The binder covered a surface of universal stress protein where a helix, carrying both greasy and charged side chains, lay beside the edge of a beta sheet, with loops around the rim. Every structure and binding effect described here was predicted by computation, and none was measured.

Target sequence: MIDIERILAPTDFSTHAQQALRYACDLAERLGADLYILHVLSEIVPTGPDPLLMPVMPPQFYQEDEDRAAKSLETVLDPSWGKPRTVTTAVRWGTAAEAIVDYASEQKIDLVVIATHGRSGLSHVLLGSVAERIVREAPCPVLTIRDTGKARPNAS

Starting binder, a 66-residue miniprotein: SAEEEEYERYLRFMLRMLEIGAERDARALEFDLVGEDPDEPATNYLQDENGNIVEVEITPAELEAQ

Here is the predicted structure of the unmutated complex.
């Protein structure tokens, strides 16, 4: 009935992203889908008075950041979680919403799974600015997992 | 454990909402993980292809009937 073959789960390595990633793994297992995991590295912010005058960094500077992110992605999944049909990891540079939408189009993703922080689910606050842009521009539906954190960290 | 049972319930909610979303051509689905009370209905949202926000309520009884 549901035809979801390719699931994208972006991560910033936060606890909220890990929770969303666990759900993405378990959903992918039950749906028989491939999982794509993306980390977006921020572009270098201009530090001068003119935003067009950015420092020129040597290529190995960017390669080291990419290598660290790629290495972190190798261990981001807990072996106890569901097993997607396949797992593909990727690192991209840019702003989060743009990079996520572009990657989803590139890989022909059928569902994007994202985490959001601490917002209550009301229609006028359904999405934060990054999530709203992803929903509007993504080539596929977006599943937002919201964790308000009520009553759980302080109880343990 | 109770935590594993709650997690499995959320997975079933998510799978059901994905089915509803496909039937309604939804653009977005939101799950609120705040519901630590299993007797409270989950309040979830769809955004349809025209950008309209639609609230979808799935009660525990409706989920168990599936």
């Amino acid at each position: 009935m549901i035809d979801i073959e390719r699931i994208l789960a972006p991560t910033d390595f936060s606890t909220h992203a890990q929770q969303a990633l666990r759900y993405a793994c378990d959903l992918a297992e039950r749906l028989g889908a491939d999982l794509y995991i993306l980390h977006v590295l921020s572009e270098i912010v201009p530090t001068g008075p003119d935003p067009l005058l950015m420092p020129v960094m040597p290529p190995q500077f960017y390669q080291e950041d990419e290598d660290r992110a790629a290495k972190s992605l190798e261990t981001v999944l807990d072996p106890s979680w569901g097993k997607p049909r396949t797992v593909t990891t990727a690192v991209r540079w840019g702003t989060a919403a743009e990079a996520i939408v572009d990657y989803a189009s590139e890989q022909k993703i059928d569902l994007v799974v994202i985490a959001t922080h601490g917002r209550s689910g009301l229609s006028h606050v359904l999405l934060g600015s990054v999530a709203e842009r992803i929903v509007r521009e993504a080539p596929c539906p977006v599943l937002t997992i919201r964790d308000t954190g009520k009553a759980r960290p302080n109880a343990s | 454990s109770a935590e594993e049972e709650e997690y499995e319930r959320y997975l079933r909610f998510m799978l059901r909402m994905l089915e509803i979303g496909a039937e309604r051509d939804a653009r977005a689905l939101e799950f609120d993980l705040v519901g630590e009370d299993p007797d409270e209905p989950a309040t979830n949202y769809l955004q349809d292809e025209n950008g309209n926000i639609v609230e979808v309520e799935i009660t525990p009884a409706e989920l168990e009937a599936q």

The binder's first helix rested on target Tyr23, Asp26, Leu27 and Arg30. Its first strand ran alongside target Val142 to Arg146, extending the sheet through backbone hydrogen bonds. Each candidate was made from the incumbent, the best design up to that point, and compared with it.

The first candidate changed Met17 to Leu in the binder's helix, where methionine had no lasting contact with the target. Carrying this substitution, the binder was predicted to attach more firmly, and it became the incumbent. The leucine only grazed target Leu143, but binder Ala28 and Glu30 gained contacts with the target loop around Leu122. Leucine is less flexible than methionine and may have helped by settling the binder's own packing.

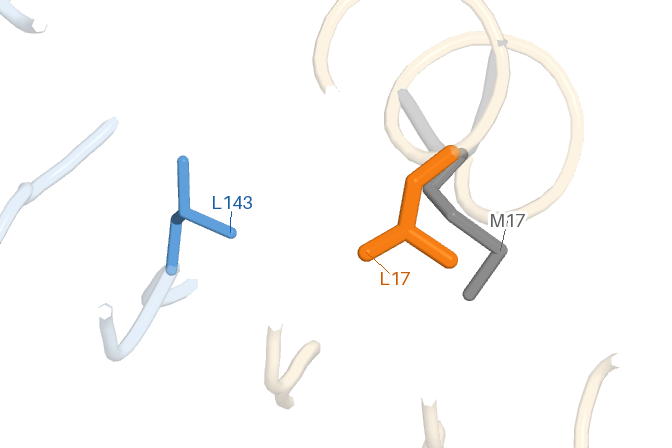
Met17 to Leu beside target Leu143, with the old side chain in gray, the new one in orange and the target in blue. Only one of the repeated predictions is pictured each time, with dashes for its possible hydrogen bonds; the text follows the consensus of the predictions, so the two can differ.

Leu29 to Ile and Phe31 to Arg came together in the binder's first strand. Leu29 had packed against target Leu143 and shared backbone hydrogen bonds with Val142 and Thr144, while Phe31 continued the pairing with Thr144 and Arg146. After these substitutions, predicted affinity was far lower. No reliable bound arrangement emerged. Either the altered branching or the new charge could have disturbed the strand.

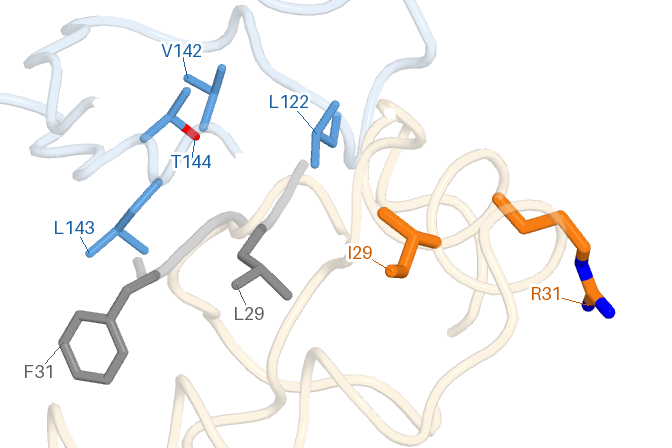
Leu29 to Ile and Phe31 to Arg, with target Leu122 and Val142 to Thr144.

Another candidate combined Met14 to Val with Phe31 to Met. Met14 had reached from the binder's helix to target Tyr23, Leu27 and Ile145, and Phe31 had paired with the sheet edge. In the calculation, the combination seemed to hurt binding badly. The binder could not be placed with confidence. Both replacements were smaller and may have left hydrophobic space unfilled, though their effects could not be separated.

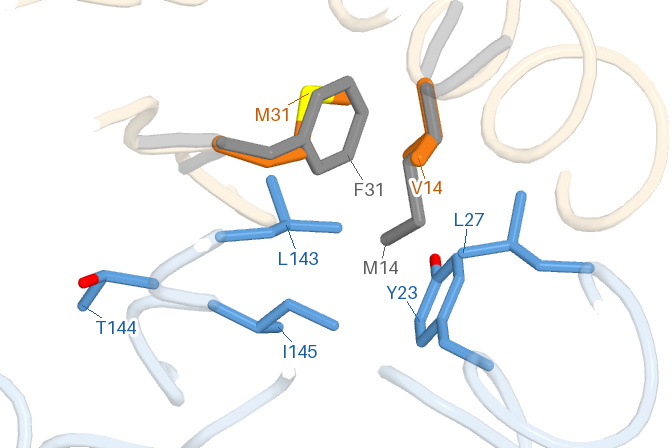
Met14 to Val and Phe31 to Met, with target Tyr23, Leu27 and Leu143 to Ile145.

Leu29 to Pro altered only the strand residue that paired with target Val142 and Thr144. It greatly weakened predicted binding, and no convincing complex formed. Proline lacks the backbone amide hydrogen used in sheet pairing, so it probably interrupted the join between the proteins.

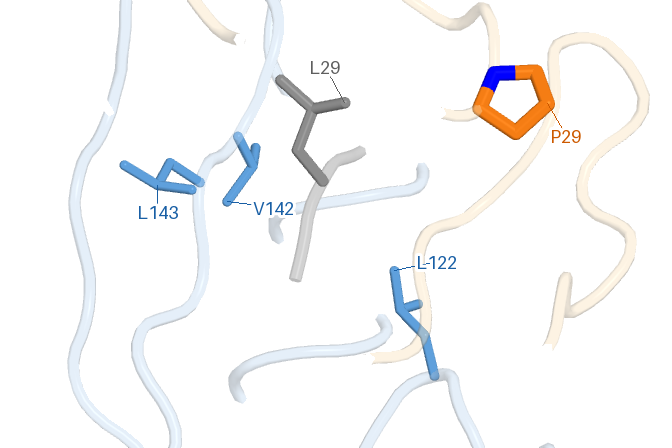
Leu29 to Pro, with target Leu122, Val142 and Leu143.

Leu29 to Ser replaced the same leucine, whose side chain had lain against target Leu143. This variant's modelled engagement faded sharply, and its position on the target was uncertain. Serine can still make backbone hydrogen bonds, which suggested that the strand also depended on leucine's hydrophobic bulk.

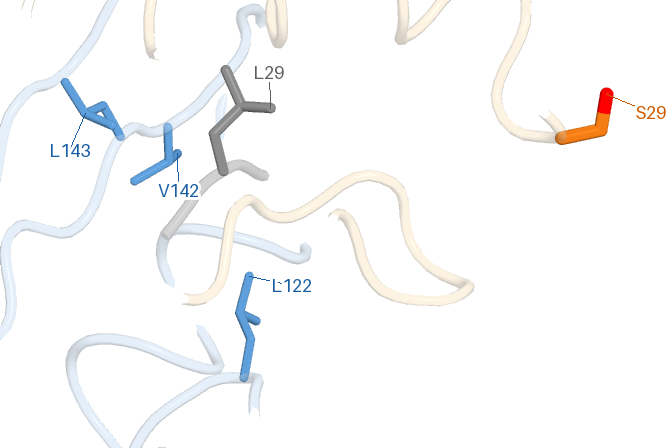
Leu29 to Ser, with target Leu122, Val142 and Leu143.

Tyr7 to Ile removed a ring on the binder's helix that had touched target Arg22, Tyr23 and Asp26 and hydrogen-bonded to the aspartate. Against the incumbent, predicted binding was about a tie, so tyrosine stayed. Isoleucine kept the packing with Arg22 and Tyr23 but lost Asp26. That hydrogen bond was apparently worth little, as is common where water can compete.

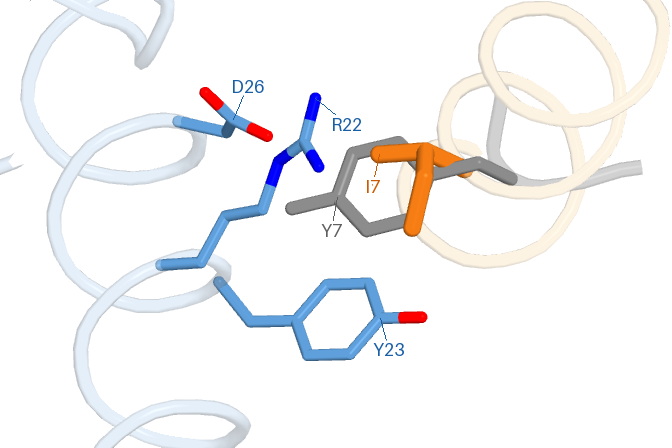
Tyr7 to Ile, with target Arg22, Tyr23 and Asp26.

One helical turn along, Tyr10 to Asn replaced a ring that had leaned on target Tyr23. With asparagine, the binder was expected to attach far more firmly, and this candidate became the incumbent. Asn10 still touched Tyr23, while binder Ala28 and Glu30 lost their recently gained loop contacts. The smaller side chain may have relieved crowding, but the contacts did not explain so large a gain.

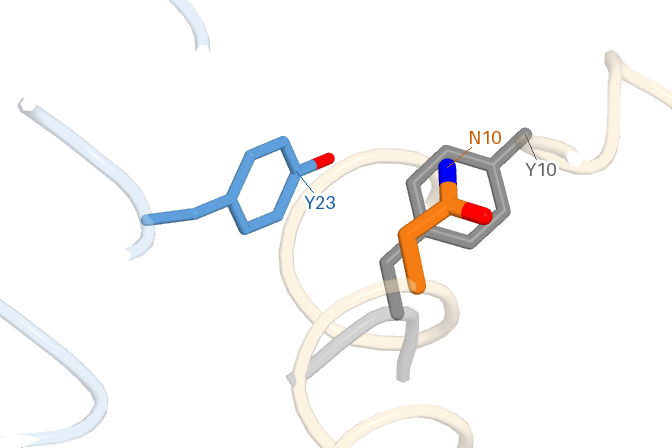
Tyr10 to Asn beside target Tyr23.

Phe31 to Trp enlarged the binder residue whose backbone paired with target Thr144 and Arg146. Computed affinity was much lower afterward. The pairing survived, and binder Glu30 and Leu33 even gained contacts with target Leu122 and Gln19, respectively. The contacts gave no reason for the loss, though the larger ring may have fitted poorly within the binder.

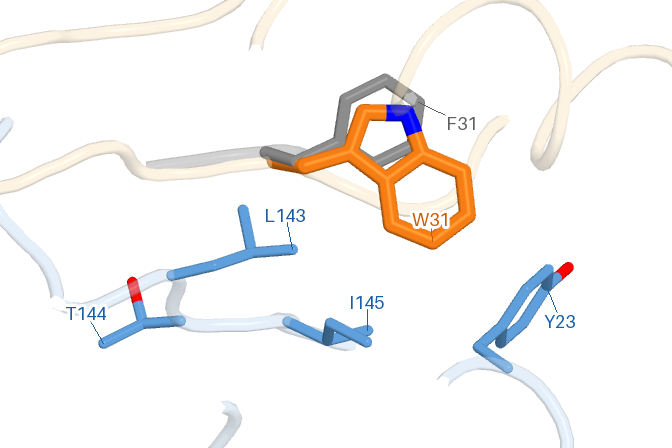
Phe31 to Trp, with target Tyr23 and Leu143 to Ile145.

Glu6 to Gln neutralized a residue on the binder's helix that had formed a salt bridge with target Lys150. This appeared to hurt predicted binding severely. Gln6 had no persistent target contact, although binder Asn10 gained a hydrogen bond to target Tyr23. The missing bridge was the obvious local change, but that alone did not establish why the drop was so large.

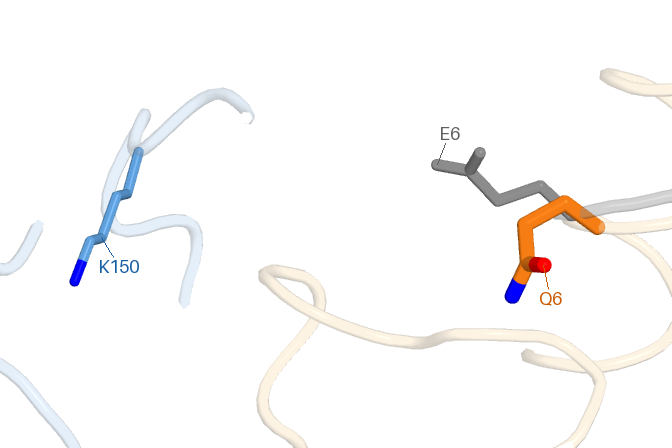
Glu6 to Gln, with target Lys150.

Glu30 to Met and Leu33 to Gln were made together. Glu30, in the binder's strand, had formed a salt bridge with target Arg146, and Leu33, in the following loop, had nestled against target Tyr23, Ile145 and Asp147. The pair greatly weakened modelled binding. Met30 touched target Leu127 instead, while Gln33 kept Ile145 and a backbone bond to Arg146 but lost Tyr23 and Asp147. The lost charge, the reduced packing or both may have been responsible.

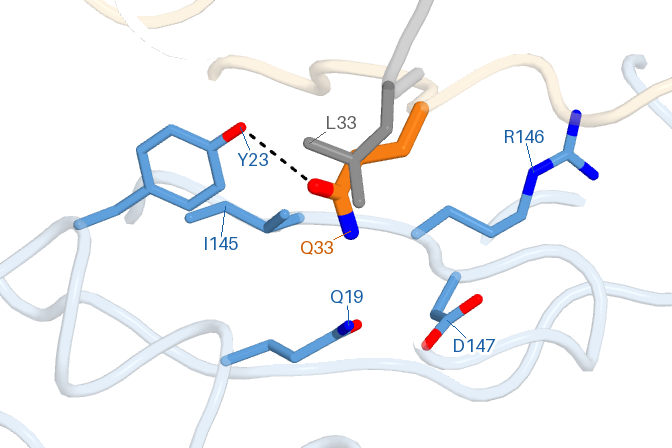
Leu33 to Gln, with target Gln19, Tyr23 and Ile145 to Asp147.

Phe31 to Gln put a polar side chain on the binder's strand where it paired with target Thr144 and Arg146. The variant's predicted engagement fell steeply, and no dependable placement was found. Those bonds had involved only backbone atoms, so the ring had probably supported the structure that held them in position.

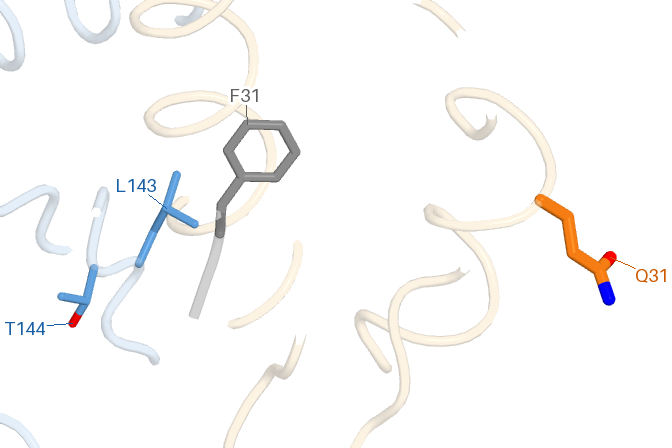
Phe31 to Gln, with target Leu143 and Thr144.

Met14 to Glu introduced a charge where the binder's helix had met target Tyr23, Leu27 and Ile145. In predicted binding, the advantage went to the incumbent by a wide margin. Glu14 retained only Tyr23, the binder shifted, and its Leu33 lost both target Ile145 and the backbone bond to Arg146. Burying a carboxylate among hydrophobic groups is costly, which likely drove the movement.

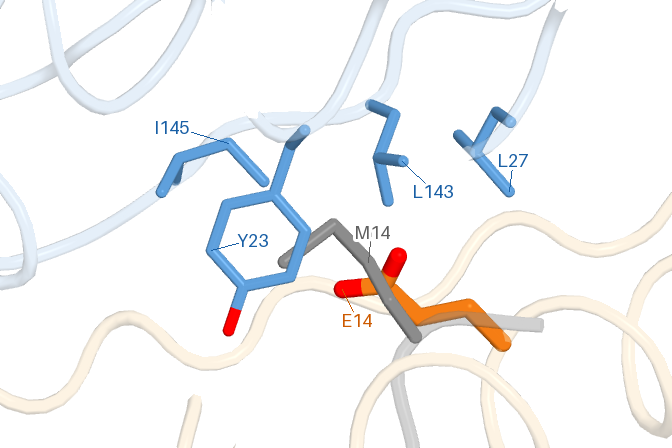
Met14 to Glu, with target Tyr23, Leu27, Leu143 and Ile145.

Phe31 to Ile placed a branched hydrophobic residue in the stretch paired with target Thr144 and Arg146. Carrying it, the binder was predicted to hold far less firmly. Ile31 preserved the pairing and added packing against target Ile145, so the contacts did not account for the result. Taken with the other replacements here, it suggested that phenylalanine's particular size and shape mattered.

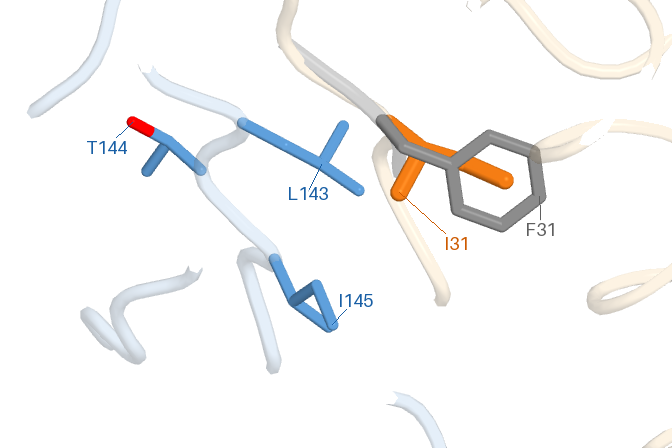
Phe31 to Ile, with target Leu143, Thr144 and Ile145.

Glu6 to Arg in the binder's helix and Asp32 to Tyr in its strand replaced acids that had formed salt bridges with target Lys150 and Arg146, respectively. After both substitutions, predicted affinity was higher, and both passed into the new incumbent. Arg6 touched target Ala151, and Tyr32 lay against Arg146 and Thr148. The new packing may have outweighed the lost bridges, but neither substitution could be credited alone. An acid at position 6 was evidently dispensable in this setting, leaving the glutamine result unexplained.

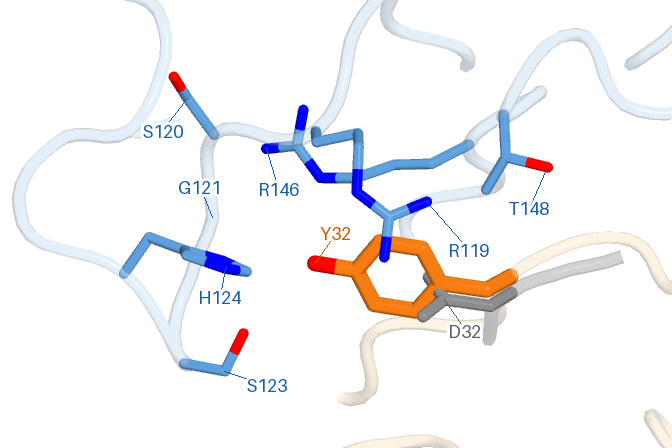
Asp32 to Tyr, with target Arg146, Thr148 and loop residues including Arg119 and Ser123.

Glu8 to Asp and Leu11 to Lys both fell in the binder's helix. Glu8 had formed a salt bridge with target Arg30, and Leu11 had touched Tyr23, Asp26, Leu27 and Arg30. The pair seemed roughly neutral for computed binding and was not kept. Asp8 lost the bridge, while Lys11 retained Tyr23 and Asp26. Lysine's long hydrocarbon stem may have partly stood in for leucine, and new contacts from binder Glu30 to target Val125 and Leu126 may have compensated.

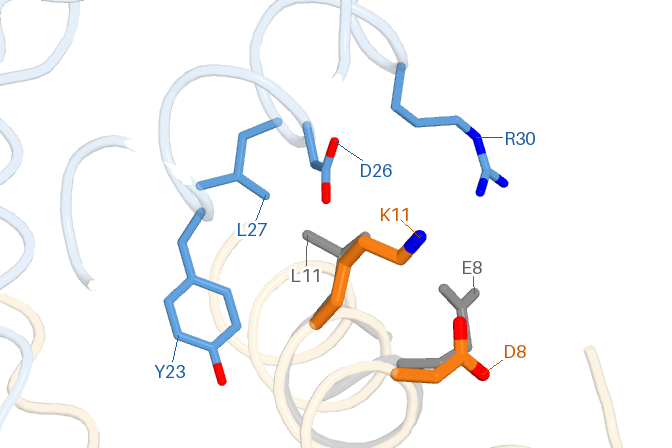
Glu8 to Asp and Leu11 to Lys, with target Tyr23, Asp26, Leu27 and Arg30.

Gly35 to Val added a side chain in a binder loop that had just brushed target Ala151. It weakened predicted binding greatly. Val35 made no consistent target contact. Glycine can adopt backbone angles that valine strongly resists, so strain in the loop was a likelier cause than the loss of so faint a touch.

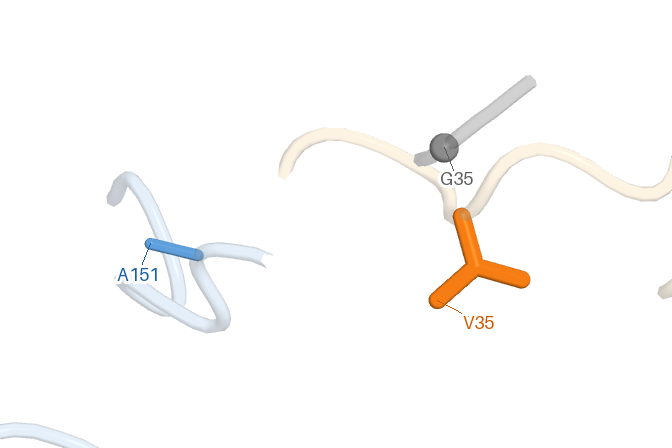
Gly35 to Val, with target Ala151.

Leu46 to Glu changed a residue in the binder's second strand that had made only glancing contact with target Leu122. The variant's expected engagement dropped sharply. Glu46 found no regular partner on the target. So small a contact change explained little, and the charge may instead have unsettled the binder's own sheet.

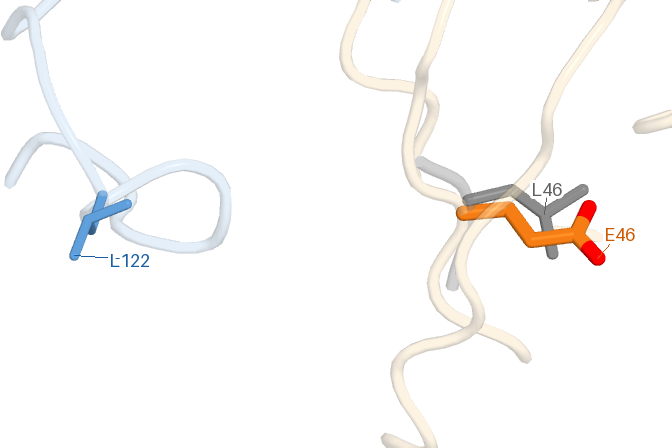
Leu46 to Glu, with target Leu122.

Glu19 to Ala shortened a side chain on the binder's helix that had rested against target Ile2. The computed binding comparison was essentially a tie, and the incumbent stood. Ala19 no longer held that contact, suggesting that it had contributed little.

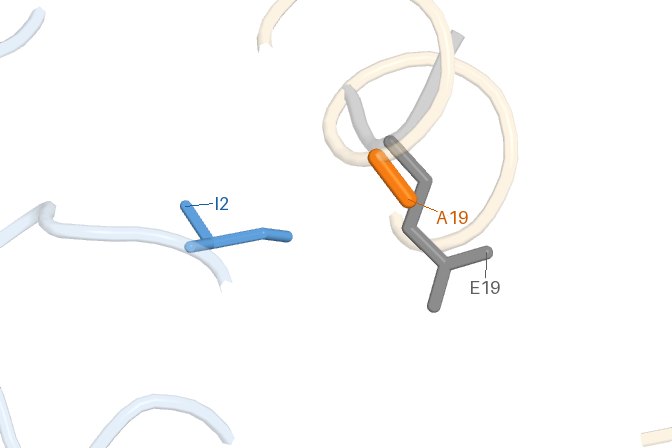
Glu19 to Ala, with target Ile2.

Leu15 to Ala trimmed a residue on the same helix that had packed against target Leu27, Arg30 and Leu31. With alanine, the binder was predicted to attach about as firmly, and leucine was retained. Ala15 only skimmed Leu27 and Arg30, and binder Glu8 lost its salt bridge to Arg30. Binder Met14 gained contact with target Leu143, so a small repacking may have offset the losses.

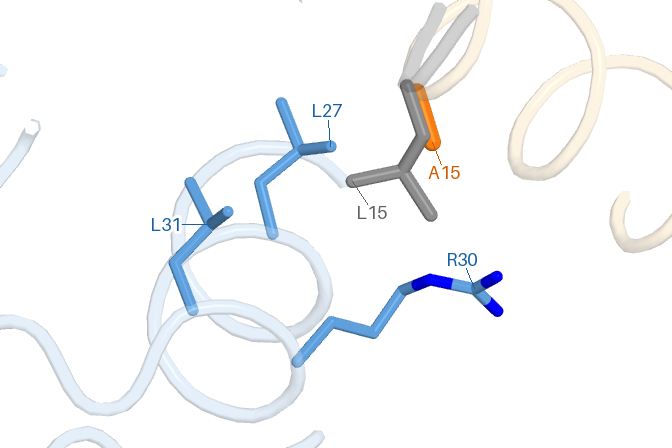
Leu15 to Ala, with target Leu27, Arg30 and Leu31.

The best design overall carried Glu6 to Arg, Tyr10 to Asn, Met17 to Leu and Asp32 to Tyr. It ranked far above the start in predicted binding, and its interface was modelled with confidence.

Its sequence: SAEEERYERNLRFMLRLLEIGAERDARALEFYLVGEDPDEPATNYLQDENGNIVEVEITPAELEAQ

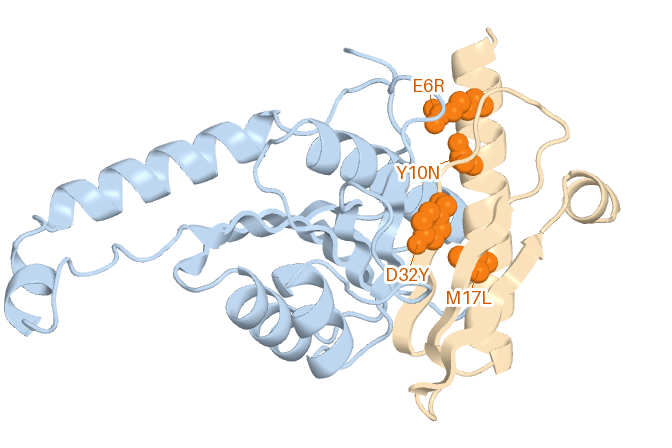
The whole final complex, with the target in pale blue, the binder in pale orange and the side chains that differ from the start as orange spheres.

The predictions favored a binder whose strand paired with target Val142 to Arg146, backed by closely fitting hydrophobic side chains. On the binder, that meant leucine at 29, phenylalanine at 31 and methionine at 14, the last reaching between the target's helix and sheet. They preferred the smaller asparagine to tyrosine at binder position 10, and leucine to methionine at 17. Arg6 with Tyr32 was supported only as a pair, as was keeping Glu30 with Leu33.

Binder positions 7, 15 and 19, and 8 and 11 together, tolerated the substitutions tried despite losing contacts. The predictions argued against proline or serine at 29, a larger, smaller or polar replacement at 31, an acid at 14 or 46, glutamine at 6, and valine in place of the loop glycine at 35.